Side-chain replacements in a minibinder against an Aliidiomarina M15B peptidase domain

The starting design was an 84-residue minibinder that laid three helices and a connecting loop against its target, a peptidase M15B domain-containing protein from Aliidiomarina. All structures, and the effects of every replacement, were computed rather than measured.

Target sequence: MPTAEINRAHLYGLNEQHLAPCSAHPQDTSEQPLYLHPDAAAAFQAMQTQAQAEGIDLRIASGFRSFARQQVIWERKYQAPTRCHMSPQERLADITQWSALPGTSRHHWGTDLDLYDHQRVARSDLVLETWEYARGGPCHALFLWLEQHAPRYGFFRPYDKDRGGVKPEPWHWSFAPVATDYLQQFDVDQLKRVLQQNPLPGLAPTADYFDAYIEAYVRQFVYQIAAPQG

Starting binder sequence: QYSRAATRGALASILRIIQRPQAAGHGDSDLRDLLRRMANVDDATDAFADIAEELLEAVLANPGITMDDAMRRLRRRIREVDNQ

Structure prediction before any mutation:
């Protein structure tokens, strides 16, 4: 029997049919297609054109990420040698400081972008740290520009300050008109089915903490975000 | 298993990243914390992540390793790749 279908699979990174390919940037995307929700792509392109007119080479470091890709990232981190002596729960706690639990990333929606200034730093040298966007960092001018201008293009920062969830991410901008609707549709019971059908190391469906961990993770990291501005 | 070009690229990138906070006025950044970030970048190449993890392991095993020690190690490895 085939596995049960997941309702609104695109919310969990299992379906990208609602997304459109975008032009690859010459240095950043020659090996990987860039996919975005069409409305987010149009808004980003308008914003990028204006930033370029003001001398800022605004580029996307990360856009859409599939569940399968996030799962590969998770598995790599779970097996990292520096974690080899940790218990499963210790590894879960440590990895989630750096990566979203697969199925929960806003990058699954194609509405959320990690942005950087390509004139000031090569994509290969970007590590997505707050100092890169702070005073003295290569993306500080971009960050100030985005704070001033991105809202009129429909973008907001879901991780604007420490709200007890994902720590502040000055690079991460989200297209509110679509992302707000997708968050309203997000369903923890569907996420549990996704993770039952696609088990992660450290979070086996048979583990006694499976349900409670996922419920707590979703409360803490999916919903503790900034409200978008209108 | 990575090509020599991928290995050299990763070594060069890590070296530039280690140096950049100091050039930008963030010279008190902890080498361990920077290596943890590099080892955990979601979209890094396999070569980049593995080399960062190796350096992190070394620093965790020997806290006396300095930023200059790490840079010397990286430069030596780049020379070794270039001489193959």
């Amino acid at each position: 029997m085939p596995t049960a279908e997941i309702n609104r699979a695109h919310l969990y990174g299992l379906n990208e049919q609602h997304l459109a390919p975008c032009s690859a940037h010459p240095q950043d995307t020659s090996e990987q297609p860039l996919y975005l929700h069409p409305d987010a792509a149009a808004a980003f392109q308008a914003m990028q054109t204006q930033a370029q007119a003001e001398g800022i080479d605004l580029r996307i470091a990360s856009g859409f990420r599939s569940f399968a890709r996030q799962q590969v990232i998770w598995e790599r981190k779970y097996q990292a040698p520096t974690r080899c002596h940790m218990s499963p729960q210790e590894r879960l706690a440590d990895i989630t400081q750096w990566s979203a639990l697969p199925g929960t990333s806003r990058h699954h929606w194609g509405t959320d972008l990690d942005l950087y200034d390509h004139q000031r730093v090569a994509r290969s040298d970007l590590v997505l740290e707050t100092w890169e966007y702070a005073r003295g960092g290569p993306c500080h001018a971009l960050f100030l520009w985005l704070e001033q201008h991105a809202p009129r293009y429909g973008f907001f920062r879901p991780y604007d300050k420490d709200r007890g969830g994902v720590k502040p991410e000055p690079w991460h901008w989200s297209f509110a008109p679509v992302a707000t609707d997708y968050l309203q549709q997000f369903d923890v019971d569907q996420l549990k089915r996704v993770l039952q059908q696609n088990p992660l190391p450290g979070l086996a469906p048979t583990a006694d903490y499976f349900d409670a961990y996922i419920e707590a993770y979703v409360r803490q990291f999916v919903y503790q975000i900034a409200a978008p501005q209108g | 298993q990575y090509s020599r070009a991928a290995t050299r690229g990763a070594l060069a990138s890590i070296l530039r990243i280690i140096q950049r906070p100091q050039a930008a006025g963030h010279g008190d950044s902890d080498l361990r914390d920077l290596l943890r970030r590099m080892a955990n970048v979601d979209d890094a190449t396999d070569a980049f992540a593995d080399i960062a993890e190796e350096l992190l392991e070394a620093v965790l095993a020997n806290p006396g390793i300095t930023m200059d020690d790490a840079m010397r190690r990286l430069r030596r490895r780049i020379r070794e790749v270039d001489n193959q």

Binder helix 1 ran past target Asp125, Val127 and Trp131, while helix 2 set Arg36 and Arg37 against target Trp98. In the following loop, binder Asp42 and Asp43 formed salt bridges with target Arg65, and Asp42 also paired with target Lys77. Helix 3 presented Asp46 and Asp50 to target Arg76 and continued across target Pro81 and Thr82.

With D43I and E57M, the first mutant was predicted to bind more tightly than the starting design. Binder position 43 gave up its salt bridge to target Arg65 and hydrogen bond to Ser62. The isoleucine instead lay against target Arg123, Leu126 and Leu128, with a backbone hydrogen bond to Arg123. On helix 3, Met57 rested on target Pro81 and Thr82, which the glutamate had only grazed. Both replacements put nonpolar side chains on carbon-rich surfaces, a plausible source of the gain, although their shares could not be separated. Both were carried forward.

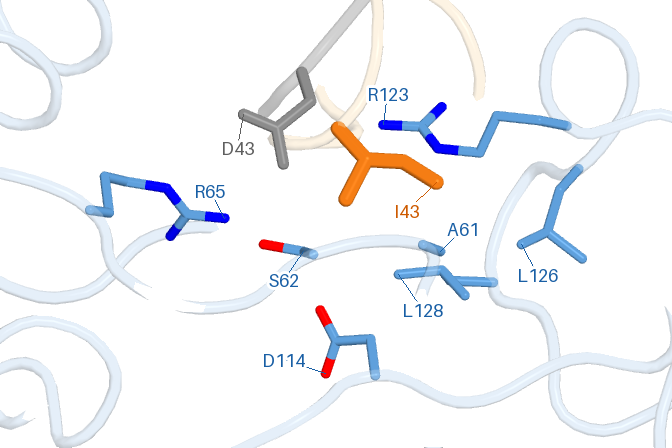
D43I near target Ser62, Arg65, Arg123, Leu126 and Leu128, with the old side chain in gray, the new one in orange and target residues in blue. Dashes in these pictures mark polar contacts in a single prediction; some don't hold up in repeat predictions, and the text doesn't count them.

L60V made no appreciable difference to predicted complex formation. Binder Leu60, on helix 3, had leaned on target Thr82, whereas the shorter valine kept no consistent contact. Binder Arg37 also lost hydrogen bonds to the target backbone. The leucine contact therefore appeared dispensable, and the running best was unchanged.

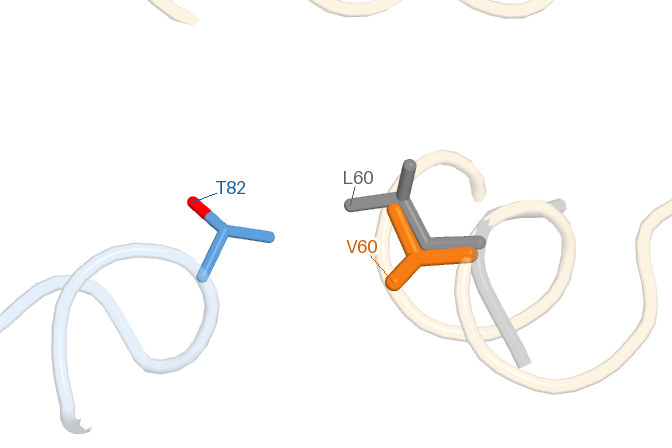
L60V beside target Thr82.

When R20L and A24V were introduced into helix 1, the modelled complex was tighter. Binder Leu20 lay against target Trp131, as the arginine had, and position 24 made no lasting contact as either alanine or valine. Elsewhere, binder Ser13 gained a hydrogen bond to the backbone of target Ser124, while binder Ile17 and Arg37 lost contacts around target Val127. These mixed changes did not clearly explain the gain or assign it to either replacement. The mutant became the running best.

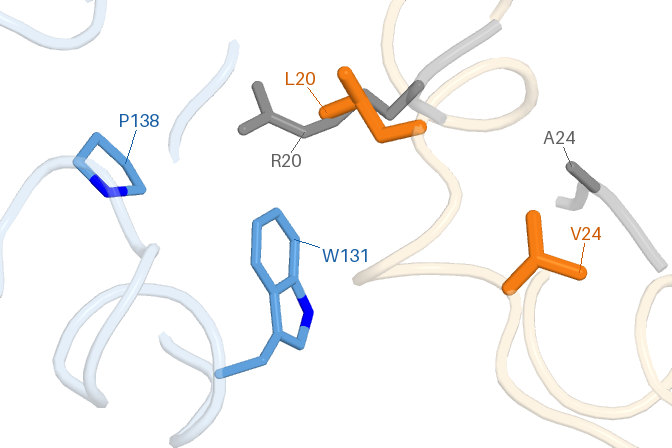
R20L and A24V with target Trp131 and Pro138.

The binder bearing R16E and L60T was predicted to engage the target less tightly than the running best. Binder Arg16 had formed a salt bridge from helix 1 to target Asp125, which the glutamate scarcely reached, and Thr60 lost touch with target Thr82. Because the contact at position 60 had already been shed without cost, the likelier cause was the charge reversal, which set one carboxylate near another. Neither replacement was kept.

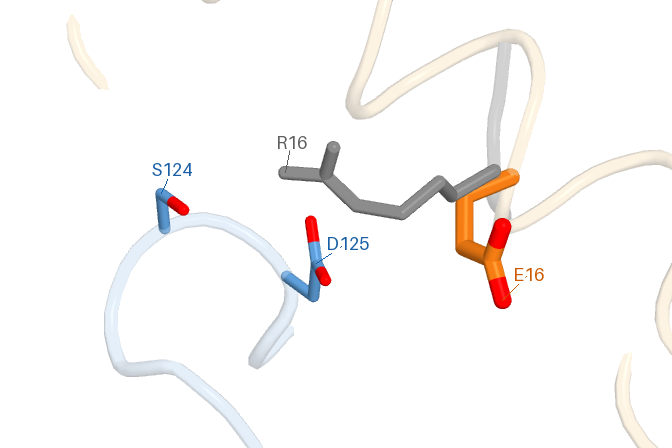
R16E near target Ser124 and Asp125.

Q22R together with I43D was a predicted loss for binding. On helix 1, binder Gln22 had touched target Trp131, but the arginine found no stable partner. The restored Asp43 recovered its polar contacts with target Ser62 and Arg65 at the expense of packing against Arg123, Leu126 and Leu128. Like the first mutant, this suggested that the nonpolar patch served position 43 better, although each comparison included a second replacement. The mutant was discarded.

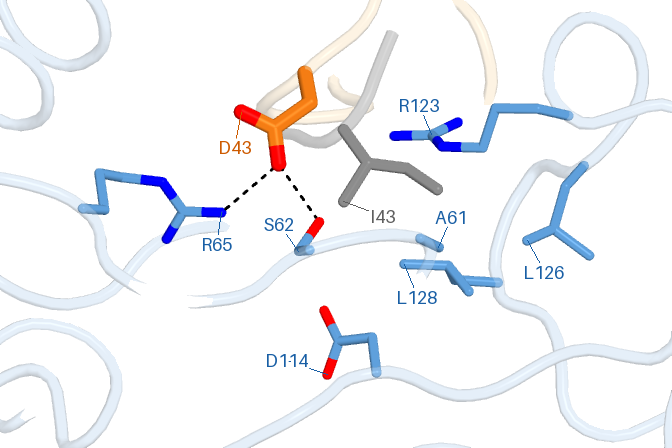
I43D among target Ser62, Arg65, Arg123, Leu126 and Leu128.

With A23L and D46L, the computed complex seemed far more loosely bound. Binder Ala23 had rested on target Trp131, and binder Asp46 had paired with target Arg69. The mutant could not be placed reliably on the target, so its contacts were unknown. Removing an acid from a basic surface, or crowding the tryptophan with a larger side chain, could each have been responsible. The running best was retained.

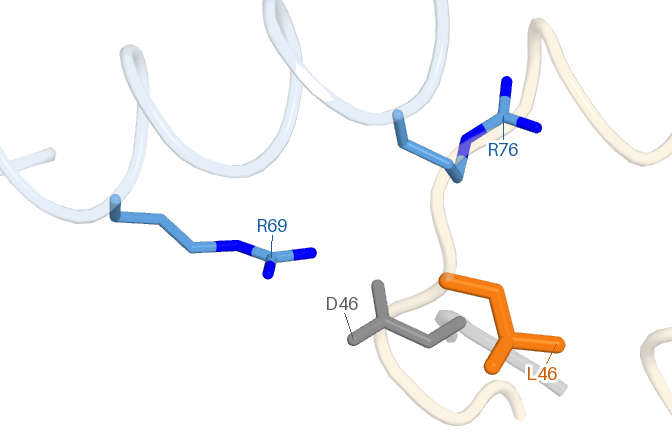
D46L, with the mutant superimposed on the earlier design's pose, near target Arg69 and Arg76.

For P21A alone, the predicted consequence was a gain in binding. Binder Pro21 had made no persistent contact, whereas the alanine settled against target Trp131. Its neighbours on helix 1 adjusted too: Arg16, Ile17 and Leu20 gained packing against target Asp125, Val127 and Pro138, respectively, while binder Gln22 and Ala23 left the tryptophan. Proline lacks the amide hydrogen needed for regular helical bonding, so its removal may have let the helix seat itself better. Ala21 was carried forward.

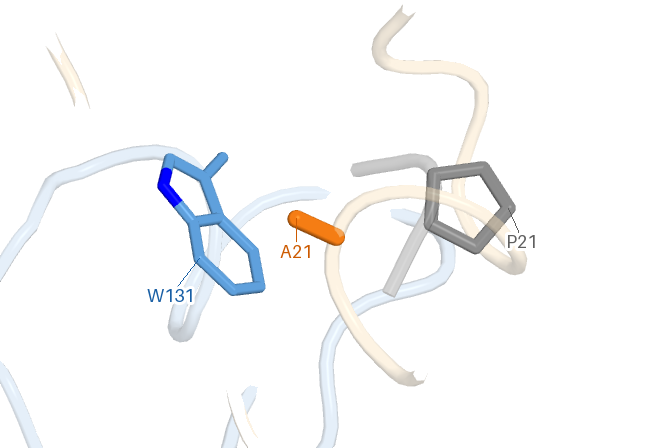
P21A beside target Trp131.

When H26F and M57N were introduced, the predicted complex was weaker. Binder position 26, in the loop after helix 1, contacted target Trp131 with either ring. Asn57, however, only brushed target Thr82, where methionine had covered both Pro81 and Thr82. Binder Arg37 also lost hydrogen bonds to the target backbone. A short polar amide probably suited the patch at position 57 less well, although an effect of Phe26 could not be excluded. The mutant was set aside.

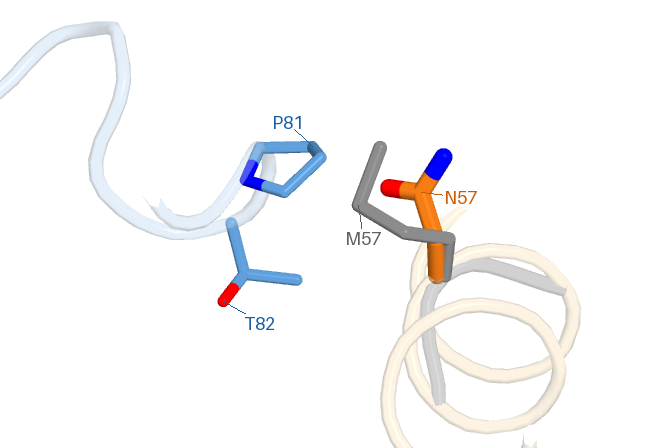
M57N beside target Pro81 and Thr82.

The binder bearing I17Y and D42F was expected to hold the target far less tightly than the running best. Binder Asp42 had been the centre of a polar network, with salt bridges to target Arg65 and Lys77 and hydrogen bonds to Gln70 and Ser99. Phenylalanine offered only packing against target Arg65 and Leu128. Binder Tyr17 kept the contact with target Val127 and traded Asp125 for Trp131, to which it hydrogen-bonded. Leaving the basic pocket without its counter-charge seemed the likelier source of the loss, and neither replacement was kept.

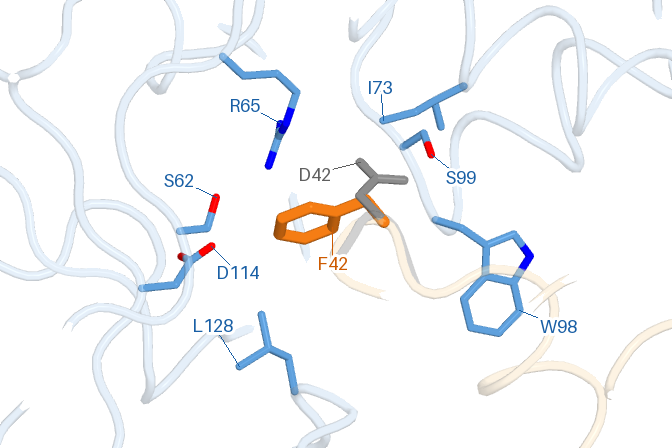
D42F among target Arg65, Ile73, Trp98, Ser99 and Leu128.

M38Q was a large predicted loss for binding. On helix 2, methionine and glutamine alike only skimmed target Val127, so direct contacts did not explain the result. Next door, binder Arg37 lost its hydrogen bond to the backbone of target Val127 and its packing against Leu128. The methionine may have supported the binder's own hydrophobic packing in a way that a polar amide could not. Met38 was retained.

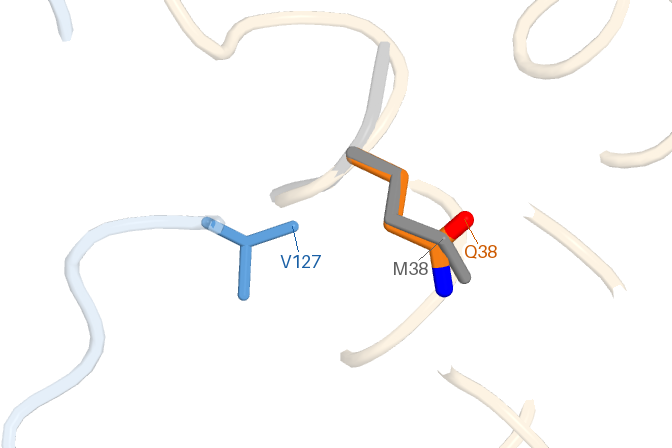
M38Q near target Val127.

With A21L and D42V, the modelled complex seemed much more loosely bound. Binder Val42 touched target Arg65 and Ile73 but could form none of the aspartate's side-chain salt bridges or hydrogen bonds. Binder Leu21 still met target Trp131, but binder Val24 and His26 lost their hold on that ring, perhaps displaced by the larger side chain. Either replacement could have contributed, although the result again pointed to a need for the carboxylate at position 42. The running best stood.

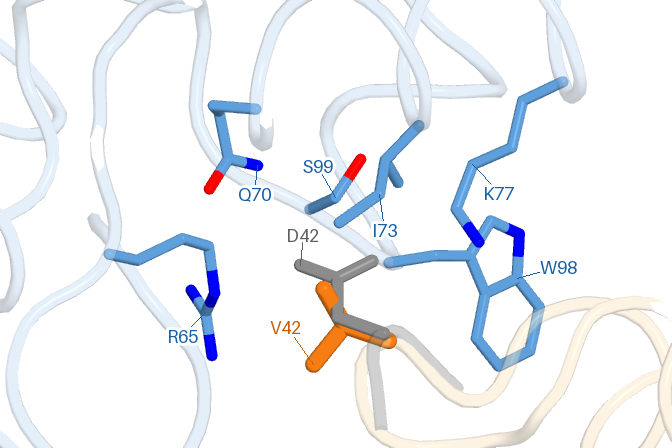
D42V among target Arg65, Gln70, Ile73, Lys77 and Ser99.

The combination of R37I and M38F reduced predicted binding. Binder Arg37 had packed against target Trp98 while forming a salt bridge with Glu129 and hydrogen bonds to the backbone of Val127 and Leu128. Isoleucine preserved much of the packing but none of the polar bonds. Binder Phe38 made fuller contact with target Val127 than methionine had, but any benefit apparently failed to offset the missing guanidinium group. The pair was dropped.

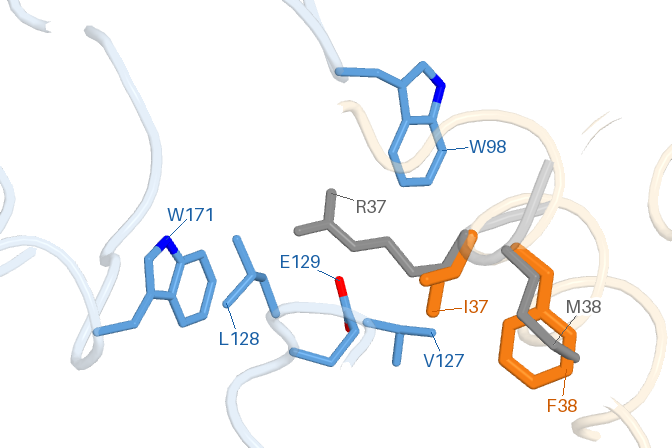
R37I and M38F with target Trp98, Val127, Leu128 and Glu129.

When V24W and H26I were introduced, the computed complex was far weaker. Both binder positions contacted target Trp131 before and after, and Trp24 also reached target Gly136. Binder Arg37 lost its packing against target Leu128, but the contacts gave little reason for so large a loss. A bulky indole on helix 1 or a beta-branched residue in the adjoining loop may have strained the local structure. Val24 and His26 were retained.

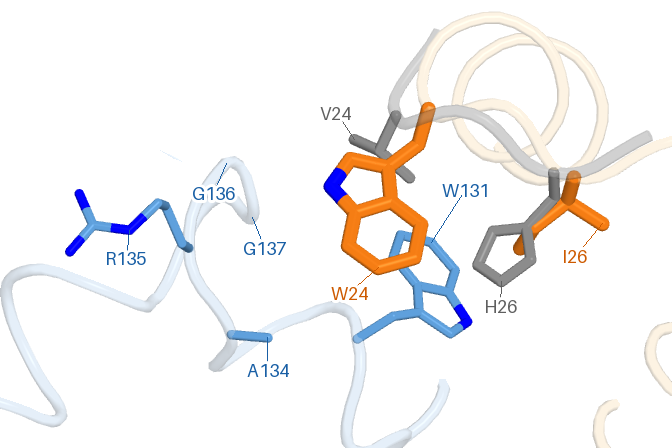
V24W and H26I near target Trp131 and the segment from Ala134 to Gly137.

The binder bearing L20R and D33A was predicted to engage the target about as tightly as the running best. Binder Arg20 kept the leucine's contacts with target Trp131 and Pro138 and added Val121, while position 33 on helix 2 had no regular partner in either form. The aliphatic stem of arginine could apparently stand in for leucine, which cautioned against crediting the earlier gain to R20L alone. The running best was unchanged.

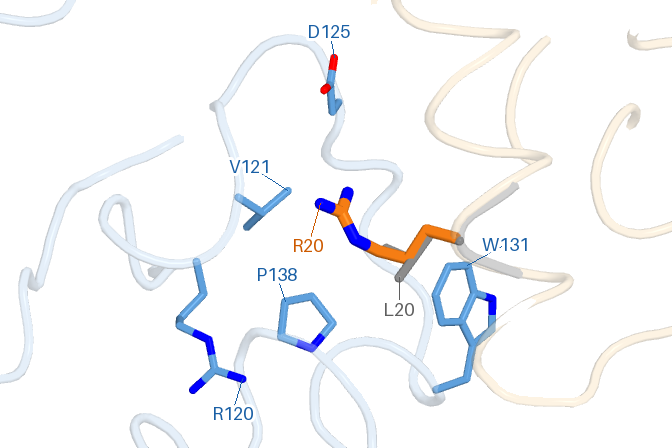
L20R near target Val121, Trp131 and Pro138.

D42F with F48V was a large loss for predicted binding. No dependable bound arrangement emerged, leaving only the old contacts to interpret. The mutant lacked the carboxylate that had paired with target Arg65 and Lys77. It also lacked binder Phe48, which had hardly met target Ser124 but may have helped hold helix 3 in the fold. Neither replacement was carried forward.

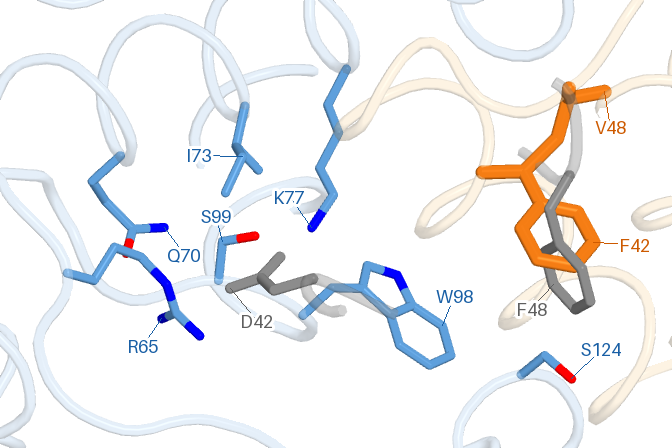
D42F and F48V, with the mutant superimposed on the earlier design's pose, near target Arg65, Gln70, Lys77, Ser99 and Ser124.

With R36K, the modelled complex seemed about as tightly bound as before. Binder Lys36 lay against target Trp98, as the arginine had, and added a salt bridge to target Asp94. Either long basic side chain seemed adequate, and the new ion pair brought no evident benefit, possibly because water competed for the charges. Arg36 was retained.

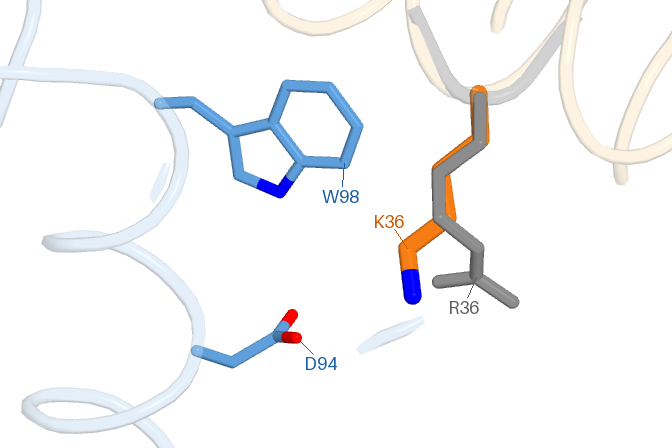
R36K beside target Asp94 and Trp98.

The best design overall was the one reached with P21A, which also carried R20L, A24V, D43I and E57M. Its interface was modelled with confidence, and its predicted binding was far better than that of the starting design.

Final binder sequence: QYSRAATRGALASILRIIQLAQAVGHGDSDLRDLLRRMANVDIATDAFADIAEELLMAVLANPGITMDDAMRRLRRRIREVDNQ

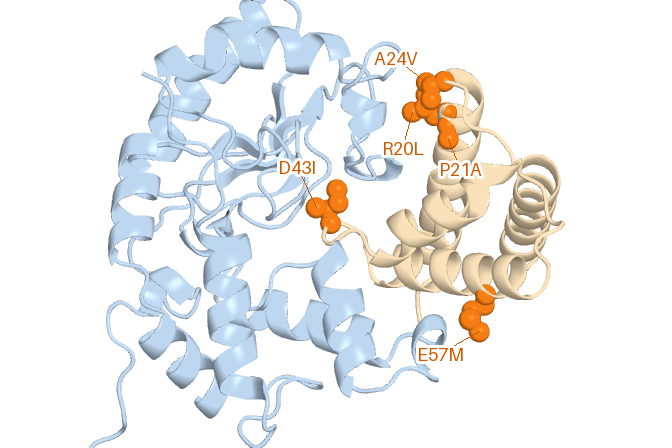
The whole final complex, with the target in pale blue, the binder in pale orange and the side chains that differ from the start as orange spheres.

Taken together, the predictions favored a binder that met the target's charged sites with complementary charges. The strongest case was binder Asp42, between target Arg65 and Lys77: every mutant with a nonpolar residue there fared far worse, although each carried another replacement. Paired replacements also supported keeping binder Arg16 opposite target Asp125, Arg37 against target Glu129 and the nearby backbone, and Asp46 near target Arg69 and Arg76.

Around those charges, the predictions favored designs with moderately sized nonpolar side chains, including Ile43 on target Leu126 and Leu128 and Met57 on target Pro81 and Thr82. At target Trp131 they preferred alanine to proline at binder position 21, with Val24 and His26 alongside. Binder positions 20, 33, 36 and 60 tolerated the alternatives tried. They disfavored designs that traded the anchoring charges for hydrophobic contact, added bulk around target Trp131, or put glutamine in place of binder Met38, which mattered despite scarcely touching the target.